# Interface mutations in a nanobody designed against ClpS

The target is ClpS, the adapter protein of the ATP-dependent Clp protease.

Target sequence: MTDSNVALKPKTVTKPKPEKPRLYKVLLLNDDYTPREFVTLVLKAVFRMSEETGRRVMMTAHKFGTAVVVVCTRDIAETKAKEAIDLAKDAGFPLMFTTEPEE

Starting nanobody (VHH) sequence: QVQLVETGGGLVQPGGSLRLSCTASGFTFALGSMNWVRQAPGKGLEWLSGIRPYTGTTYYVDSVKGRFTISRDNAKNTLYLQMNSLQPDDTAVYFCARNARGTFGSIRSLDYWGQGTQVTVSS

A model of the two together, with the target as the first chain:
């Protein structure tokens, strides 16, 4: 008696899942030299925040040392962080933004 | 979108003074590095002066130090150039321009320009 319904399959077949783009955080770092008003101006100009949102993000960095500014693709995060750093440098302030993966 | 409009040019006698204004729109003026440039008849562009955003640190080419003063009023989105002790060699079209990035003293880094205002110093 032949068992005709036995199917032989590879033990495992895995197809690559589509991967979502890896996202990156832009972080604002607190410092003791950059005026709060200037930080807020940069957040408004570069990251398109309202005055209220910009002040909240600035105060978060003041209170906790860092604040998440935005989560986006790597290229956008790096471009925006550099733009913000360069505006601060042009004004003579040490204000720093960094990028890191959102994992 | 970005617009820069110079005013205040005119005819002045040697030794005289003029104040130029530049009204800006279409960007956050308080964060802009701003400059004055001139072009004398038949000559190339000459960078004259620049001013940093926020702190207001100022820079001048040697030929105008002590005679020209750059300033800004961020509340009015306006850049100024006070020109004193004017001489015939100061005759030129004067432009205001925004710095794209980088150091002062180079016209290569200027991304937006006004149409200019004529200053004529003649007896």
């Amino acid at each position: 008696m032949t068992d005709s319904n036995v199917a032989l399959k590879p033990k495992t077949v895995t197809k690559p899942k589509p991967e979502k783009p890896r996202l990156y955080k832009v972080l604002l770092l607190n410092d003791d030299y950059t005026p709060r008003e200037f930080v807020t101006l940069v957040l408004k100009a570069v990251f398109r925040m309202s005055e209220e949102t910009g002040r909240r993000v600035m105060m978060t960095a003041h209170k906790f040392g860092t604040a998440v500014v935005v989560v986006c693709t790597r290229d956008i995060a790096e471009t925006k962080a550099k733009e913000a750093i360069d505006l601060a440098k042009d004004a003579g302030f040490p204000l720093m933004f960094t990028t890191e993966p959102e994992e | 979108q970005v617009q820069l409009v110079e005013t205040g040019g005119g005819l002045v006698q040697p030794g005289g003074s003029l104040r130029l204004s530049c009204t800006a729109s279409g960007f956050t003026f308080a964060l802009g590095s701003m400059n004055w440039v001139r072009q004398a008849p038949g000559k190339g562009l000459e960078w004259l002066s620049g001013i940093r955003p926020y702190t207001g640190t100022t820079y001048y080419v040697d030929s105008v130090k002590g005679r020209f003063t750059i300033s800004r009023d961020n509340a009015k989105n306006t850049l100024y150039l006070q020109m004193n002790s004017l001489q015939p060699d100061d005759t030129a079209v004067y432009f205001c321009a925004r710095n794209a990035r980088g150091t002062f003293g180079s016209i290569r880094s200027l991304d937006y320009w006004g149409q200019g205002t004529q200053v004529t110093v003649s007896s």

The site spans two helical stretches of ClpS, Glu37 to Ala45 and Glu83 to Ala91, with the loop residues Pro35, Gly92 and Phe93. Numbering is sequential along each chain, not by an antibody scheme. All structures and binding effects described here are computed rather than measured. Each candidate is compared with the parent sequence, the best design up to that point.

## Thr28Met

Predicted binding for Thr28Met is weaker than for the parent sequence. Thr28, in CDR1, only grazes target Ala45, and with methionine the complex cannot be modelled reliably. So marginal a contact does not explain the loss.

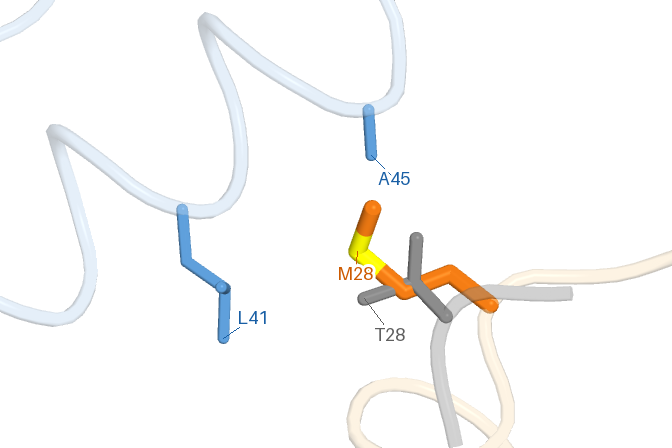
Thr28Met beside target Leu41 and Ala45, with the old side chain gray, the new one orange and target residues blue. Dashes in these pictures mark polar contacts in a single prediction; some don't hold up in repeat predictions, and the text doesn't count them.

## Pro53Glu

With Pro53Glu, binding is expected to decrease. Pro53 in CDR2 rests against target Asp90 and Ala91, whereas the candidate has no dependable placement. A carboxylate beside Asp90 may be repelled, and the loop may miss proline's rigidity.

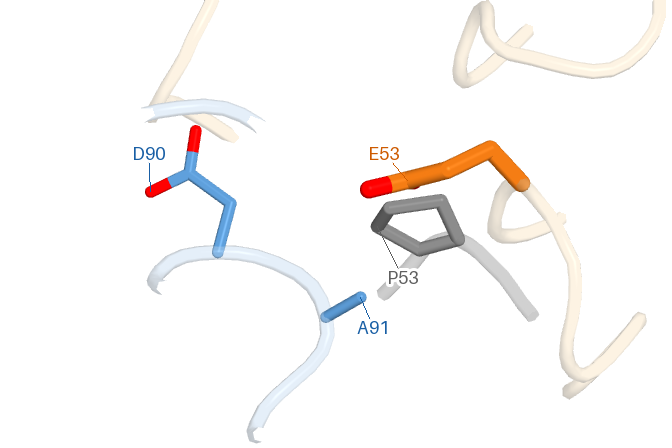
Pro53Glu with target Asp90 and Ala91.

## Leu31Gln/Arg52Ile

For Leu31Gln/Arg52Ile, the prediction is weakened binding. In the parent sequence, Leu31 of CDR1 lies against target Phe38, Leu41 and Leu87, and Arg52 of CDR2 hydrogen-bonds to the backbone of target Asp90. The new geometry is uncertain. Either a polar amide on a hydrophobic patch or the loss of a hydrogen-bond donor could be responsible.

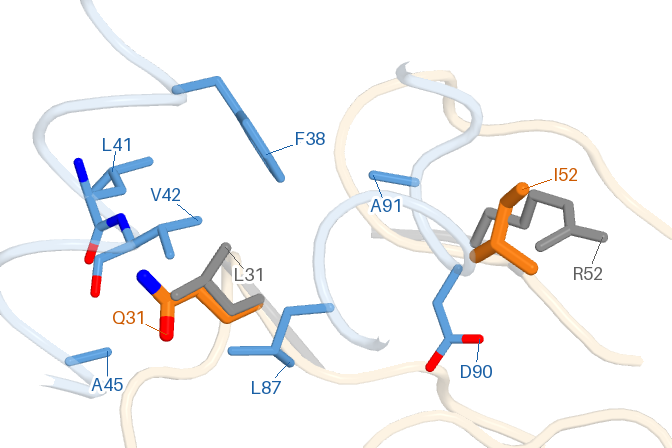
Leu31Gln/Arg52Ile overlaid on the parent complex, near target Phe38, Leu41, Leu87 and Asp90.

## Arg101Pro

Computed binding improves greatly with Arg101Pro. Arg101 in CDR3 forms salt bridges with target Asp86 and Asp90; proline gives these up and meets target Leu87. The backbones of binder Thr103 and Phe104 gain hydrogen bonds to Asp90, and Phe104 also settles against it. In CDR2, Tyr54 loses contact with target Pro35, and Thr55 with target Phe93.

Proline plausibly shapes CDR3 so that its main chain engages Asp90, which may be worth more than salt bridges that compete with water. The mutation is carried forward.

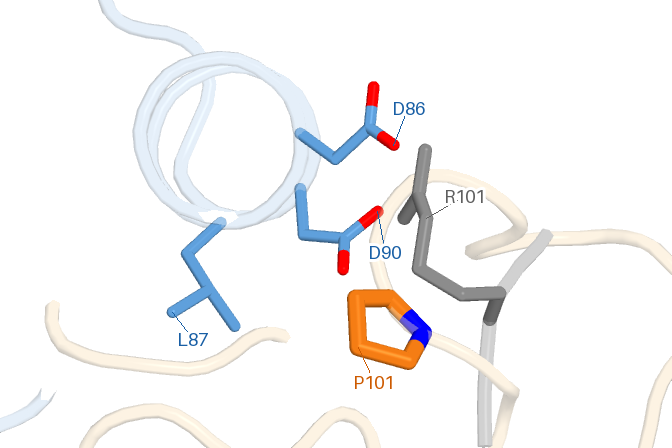
Arg101Pro with target Asp86, Leu87 and Asp90.

## Leu31Tyr/Pro101Ala

Leu31Tyr/Pro101Ala is predicted to bind far more loosely than the parent sequence. Both original residues touch target Leu87, and Leu31 also reaches target Phe38, Leu41 and Val42. No reliable arrangement emerges for the candidate. Tyrosine may crowd this patch and alanine may relax CDR3, but their effects cannot be separated.

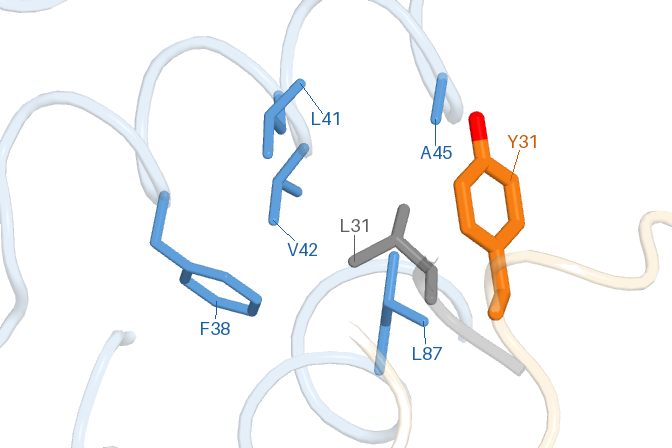
Leu31Tyr among target Phe38, Leu41, Val42, Ala45 and Leu87.

## Arg52Lys/Pro53Leu

If Arg52Lys/Pro53Leu is introduced, binding is expected to weaken sharply. Lysine keeps the hydrogen bond to the target Asp90 backbone, but leucine does not replace proline's contacts with Asp90 and Ala91. Although binder Tyr54 gains contact with target Leu41, Thr103 and Phe104 in CDR3 lose their hold on Asp90. This suggests that CDR2 helps to position CDR3.

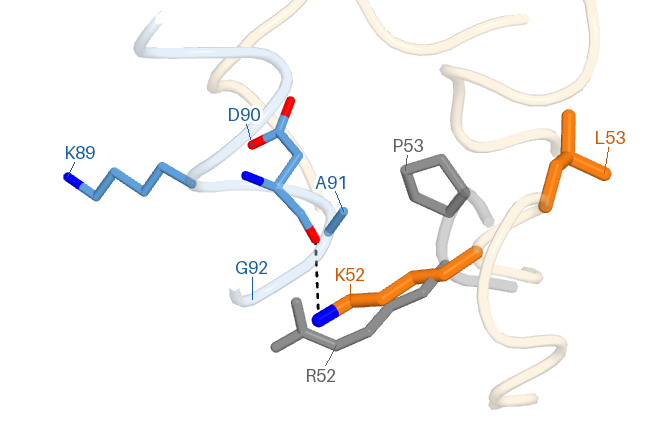
Arg52Lys/Pro53Leu with target Lys89, Asp90, Ala91 and Gly92.

## Thr55Val/Gly102Val

Modelled binding strength for Thr55Val/Gly102Val is far below that of the parent sequence. Binder Thr55 only brushes target Ala91 and Phe93, while Gly102 in CDR3 makes a backbone hydrogen bond to target Asp90. The candidate cannot be placed with confidence. A branched residue may distort the backbone at position 102, though Thr55Val could also contribute.

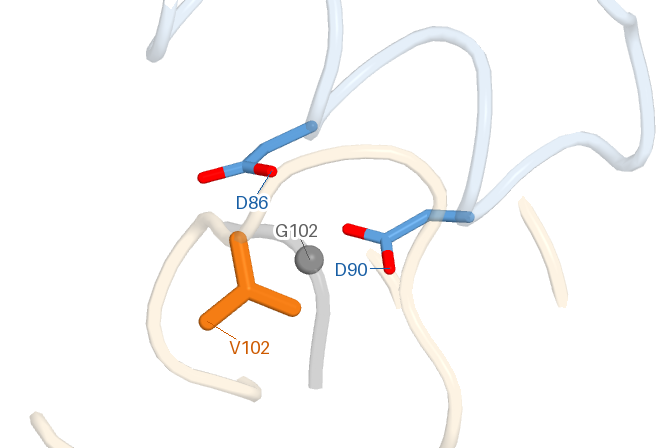
Gly102Val overlaid on the parent complex, with target Asp86 and Asp90.

## Gly102Lys

With Gly102Lys, binding is expected to fall steeply. Lysine might seem suited to target Asp86 and Asp90, yet no well-defined complex results. Glycine's backbone bond to Asp90 probably depends on a conformation, or a closeness of approach, that a side chain hinders.

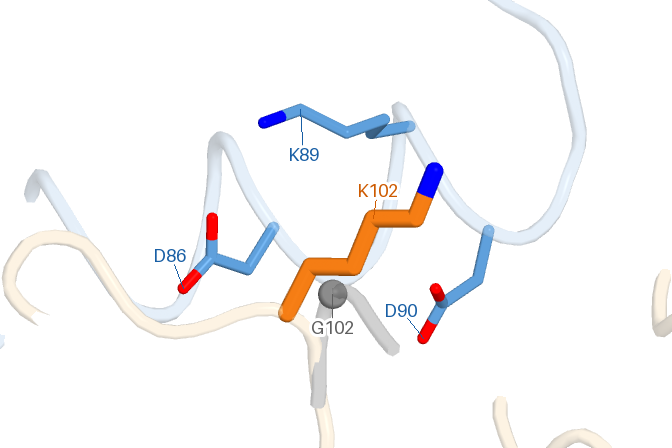
Gly102Lys overlaid on the parent complex, with target Asp86, Lys89 and Asp90.

## Ala30Ile

For Ala30Ile, the prediction is improved binding. Ala30 in CDR1 scarcely reaches target Leu41, whereas isoleucine sits against it, presumably burying more nonpolar surface. Binder Tyr54 also gains contact with Leu41 and a hydrogen bond to target Glu37. Ala30Ile joins Arg101Pro in the parent sequence.

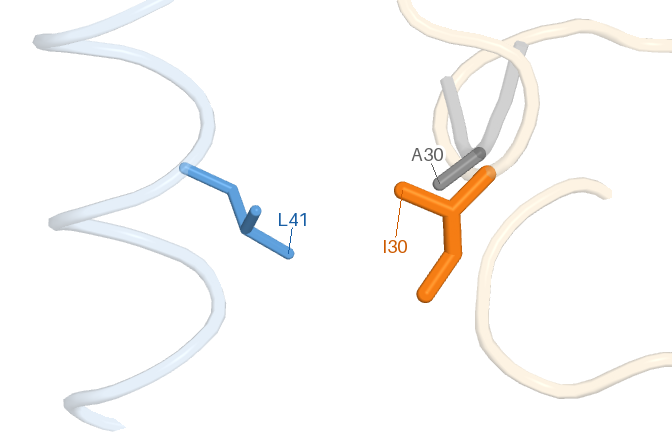
Ala30Ile with target Leu41.

## Leu31Met/Pro53Glu

Computed binding deteriorates severely with Leu31Met/Pro53Glu. In the parent sequence, Leu31 contacts target Phe38, Val42 and Leu87, and Pro53 contacts target Asp90 and Ala91; the candidate's interface is unresolved. Pro53Glu is unfavorable alone in the starting design, so the cost of methionine, if any, remains unknown.

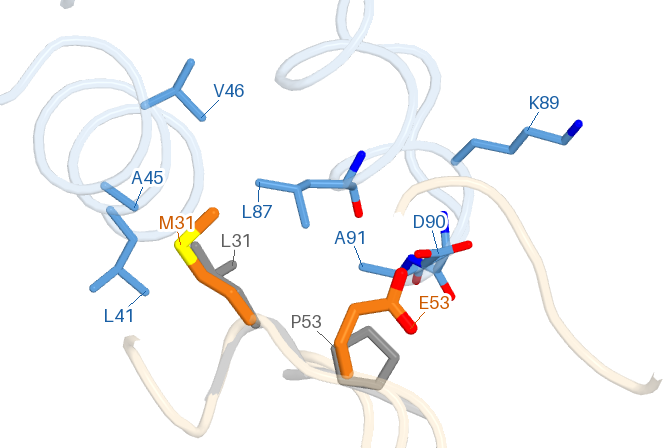
Leu31Met/Pro53Glu overlaid on the parent complex, near target Leu41, Leu87, Asp90 and Ala91.

## Arg52His

Arg52His is predicted to bind much more loosely than the parent sequence and yields no trustworthy model of the complex. Histidine is shorter than arginine and mostly neutral, and it may fail to reach the target Asp90 backbone, where arginine makes its hydrogen bond.

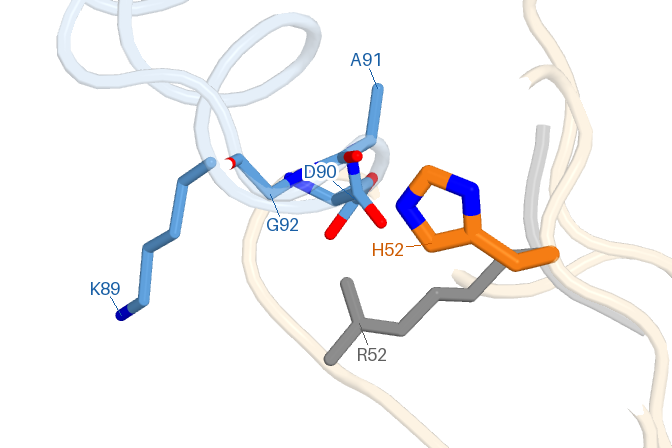
Arg52His overlaid on the parent complex, with target Lys89, Asp90, Ala91 and Gly92.

## Pro53Gly/Pro101Arg

If Pro53Gly/Pro101Arg is introduced, binding is expected to weaken greatly. Glycine gives up the contacts with target Asp90 and Ala91. Arginine, replacing the proline against target Leu87, now lies near the like-charged target Lys82. Binder Thr55 gains contact with Ala91, but binder Leu31 leaves target Val42, and the hydrogen bonds from Tyr54 to target Glu37 and from Gly102 to Asp90 disappear. Removing both prolines may loosen both loops.

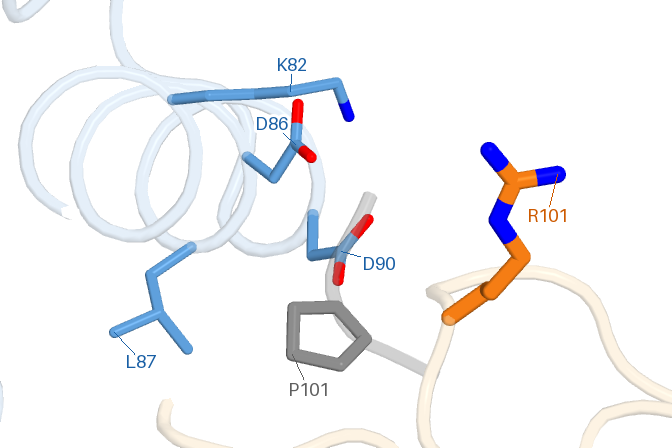
Pro101Arg with target Lys82, Asp86, Leu87 and Asp90.

## Phe104Leu

Predicted binding strength for Phe104Leu is much lower than for the parent sequence. Leucine still touches target Asp90, but the backbone hydrogen bonds to it from binder positions 103 and 104 are lost. The aromatic ring therefore seems to help hold the CDR3 main chain in place.

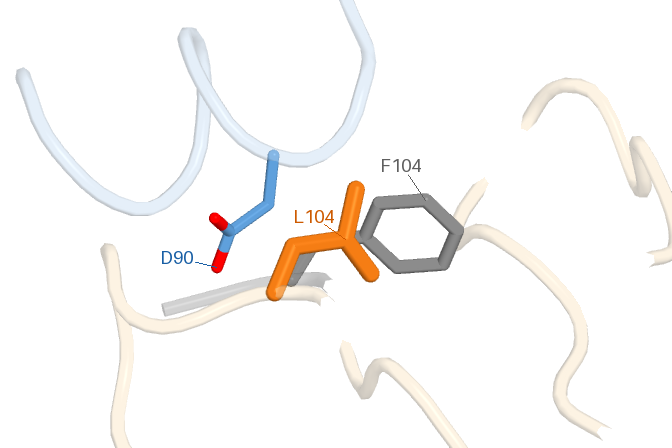
Phe104Leu with target Asp90.

## Arg52Tyr

With Arg52Tyr, binding is expected to drop sharply. Tyrosine only skims target Asp90, without arginine's hydrogen bond. Binder Thr103 and Phe104 also lose their bonds to Asp90, and binder Tyr54 its bond to target Glu37. As with histidine, a ring appears to be a poor substitute for a long, flexible donor.

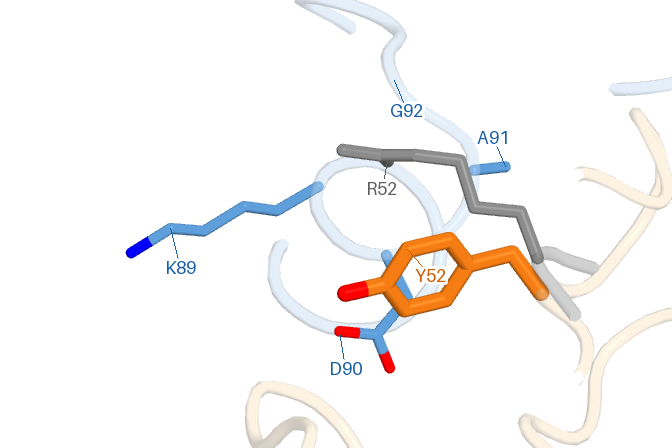
Arg52Tyr with target Lys89, Asp90, Ala91 and Gly92.

## Gly32Tyr/Ser109Gly

For Gly32Tyr/Ser109Gly, the prediction is stronger binding. Gly32 in CDR1 has no lasting contact with ClpS, whereas tyrosine reaches target Leu87. Binder Tyr54 regains target Pro35, and binder Pro101 adds target Asp86. Position 109 in CDR3 makes no steady contact as either residue. The added cover over Leu87 is the likelier explanation, although an indirect effect of Ser109Gly cannot be excluded. Both mutations are carried forward.

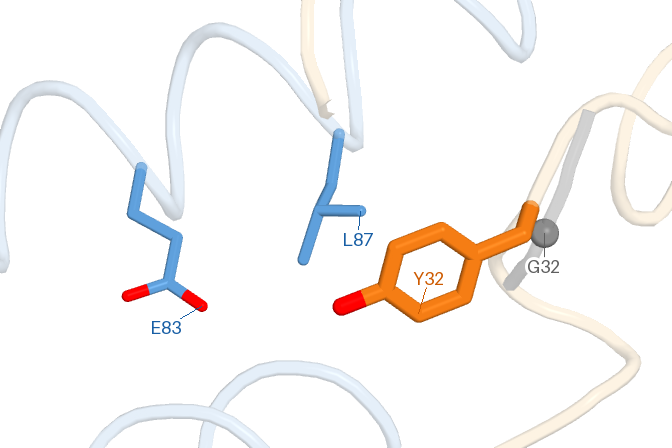
Gly32Tyr with target Glu83 and Leu87.

## Ser33Gln/Pro101Met

Computed binding deteriorates greatly with Ser33Gln/Pro101Met. Ser33 in CDR1 lightly touches target Asp90, and glutamine finds no stable partner. Methionine contacts target Glu83 and Leu87, where proline meets Asp86 and Leu87. Meanwhile, binder Tyr32 loses Leu87 and binder Leu31 loses target Val42. Methionine may displace Tyr32 while freeing the loop, but its share of the loss is not isolated.

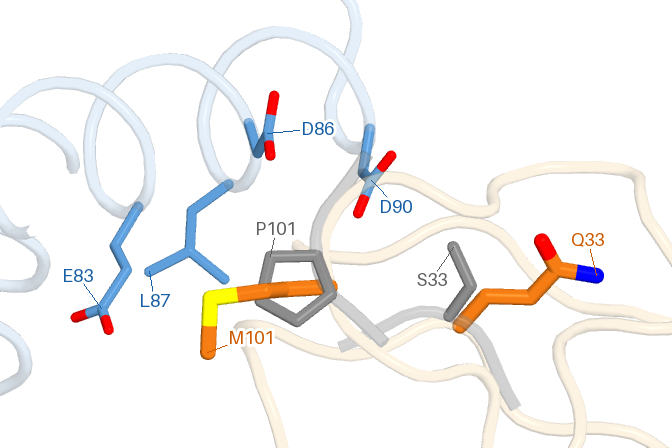
Ser33Gln/Pro101Met with target Glu83, Asp86, Leu87 and Asp90.

## Ala30Ile/Gly32Tyr/Arg101Pro/Ser109Gly

The best design overall carries Ala30Ile/Gly32Tyr/Arg101Pro/Ser109Gly. It is predicted to bind far better than the starting nanobody, and its interface is modelled with confidence.

Final sequence: QVQLVETGGGLVQPGGSLRLSCTASGFTFILYSMNWVRQAPGKGLEWLSGIRPYTGTTYYVDSVKGRFTISRDNAKNTLYLQMNSLQPDDTAVYFCARNAPGTFGSIRGLDYWGQGTQVTVSS

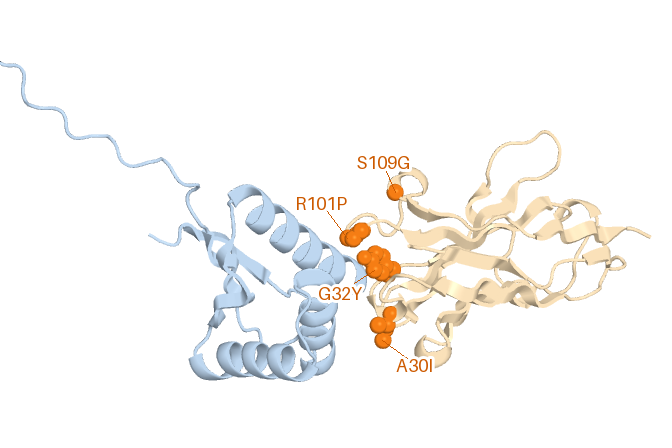
The final complex, with ClpS pale blue, the nanobody pale orange and the side chains that differ from the start as orange spheres.

## What ClpS asks of a binder

The predictions favor nonpolar cover for the hydrophobic surface of the two helices. In CDR1, this means a larger aliphatic residue at position 30 for target Leu41, leucine at 31 for target Phe38, Leu41, Val42 and Leu87, and probably an aromatic ring at 32 for Leu87. In CDR2, Tyr54, which no candidate varies, lies against target Pro35, Phe38, Leu41 and Phe93 and hydrogen-bonds to Glu37.

Around target Asp90, the predictions favor loop shape over added positive charge in CDR3. Binder Arg52 supplies a long donor to the Asp90 backbone, Pro53 fits against Asp90 and Ala91, and Pro101, Gly102 and Phe104 appear to present the CDR3 main chain for hydrogen bonding. The changes to avoid are rings at binder position 52, glutamate at 53, arginine at 101, a bulky side chain at 102 and leucine at 104. Every candidate that replaces Leu31 or Pro101 is also predicted to bind more weakly, although each carries a second mutation.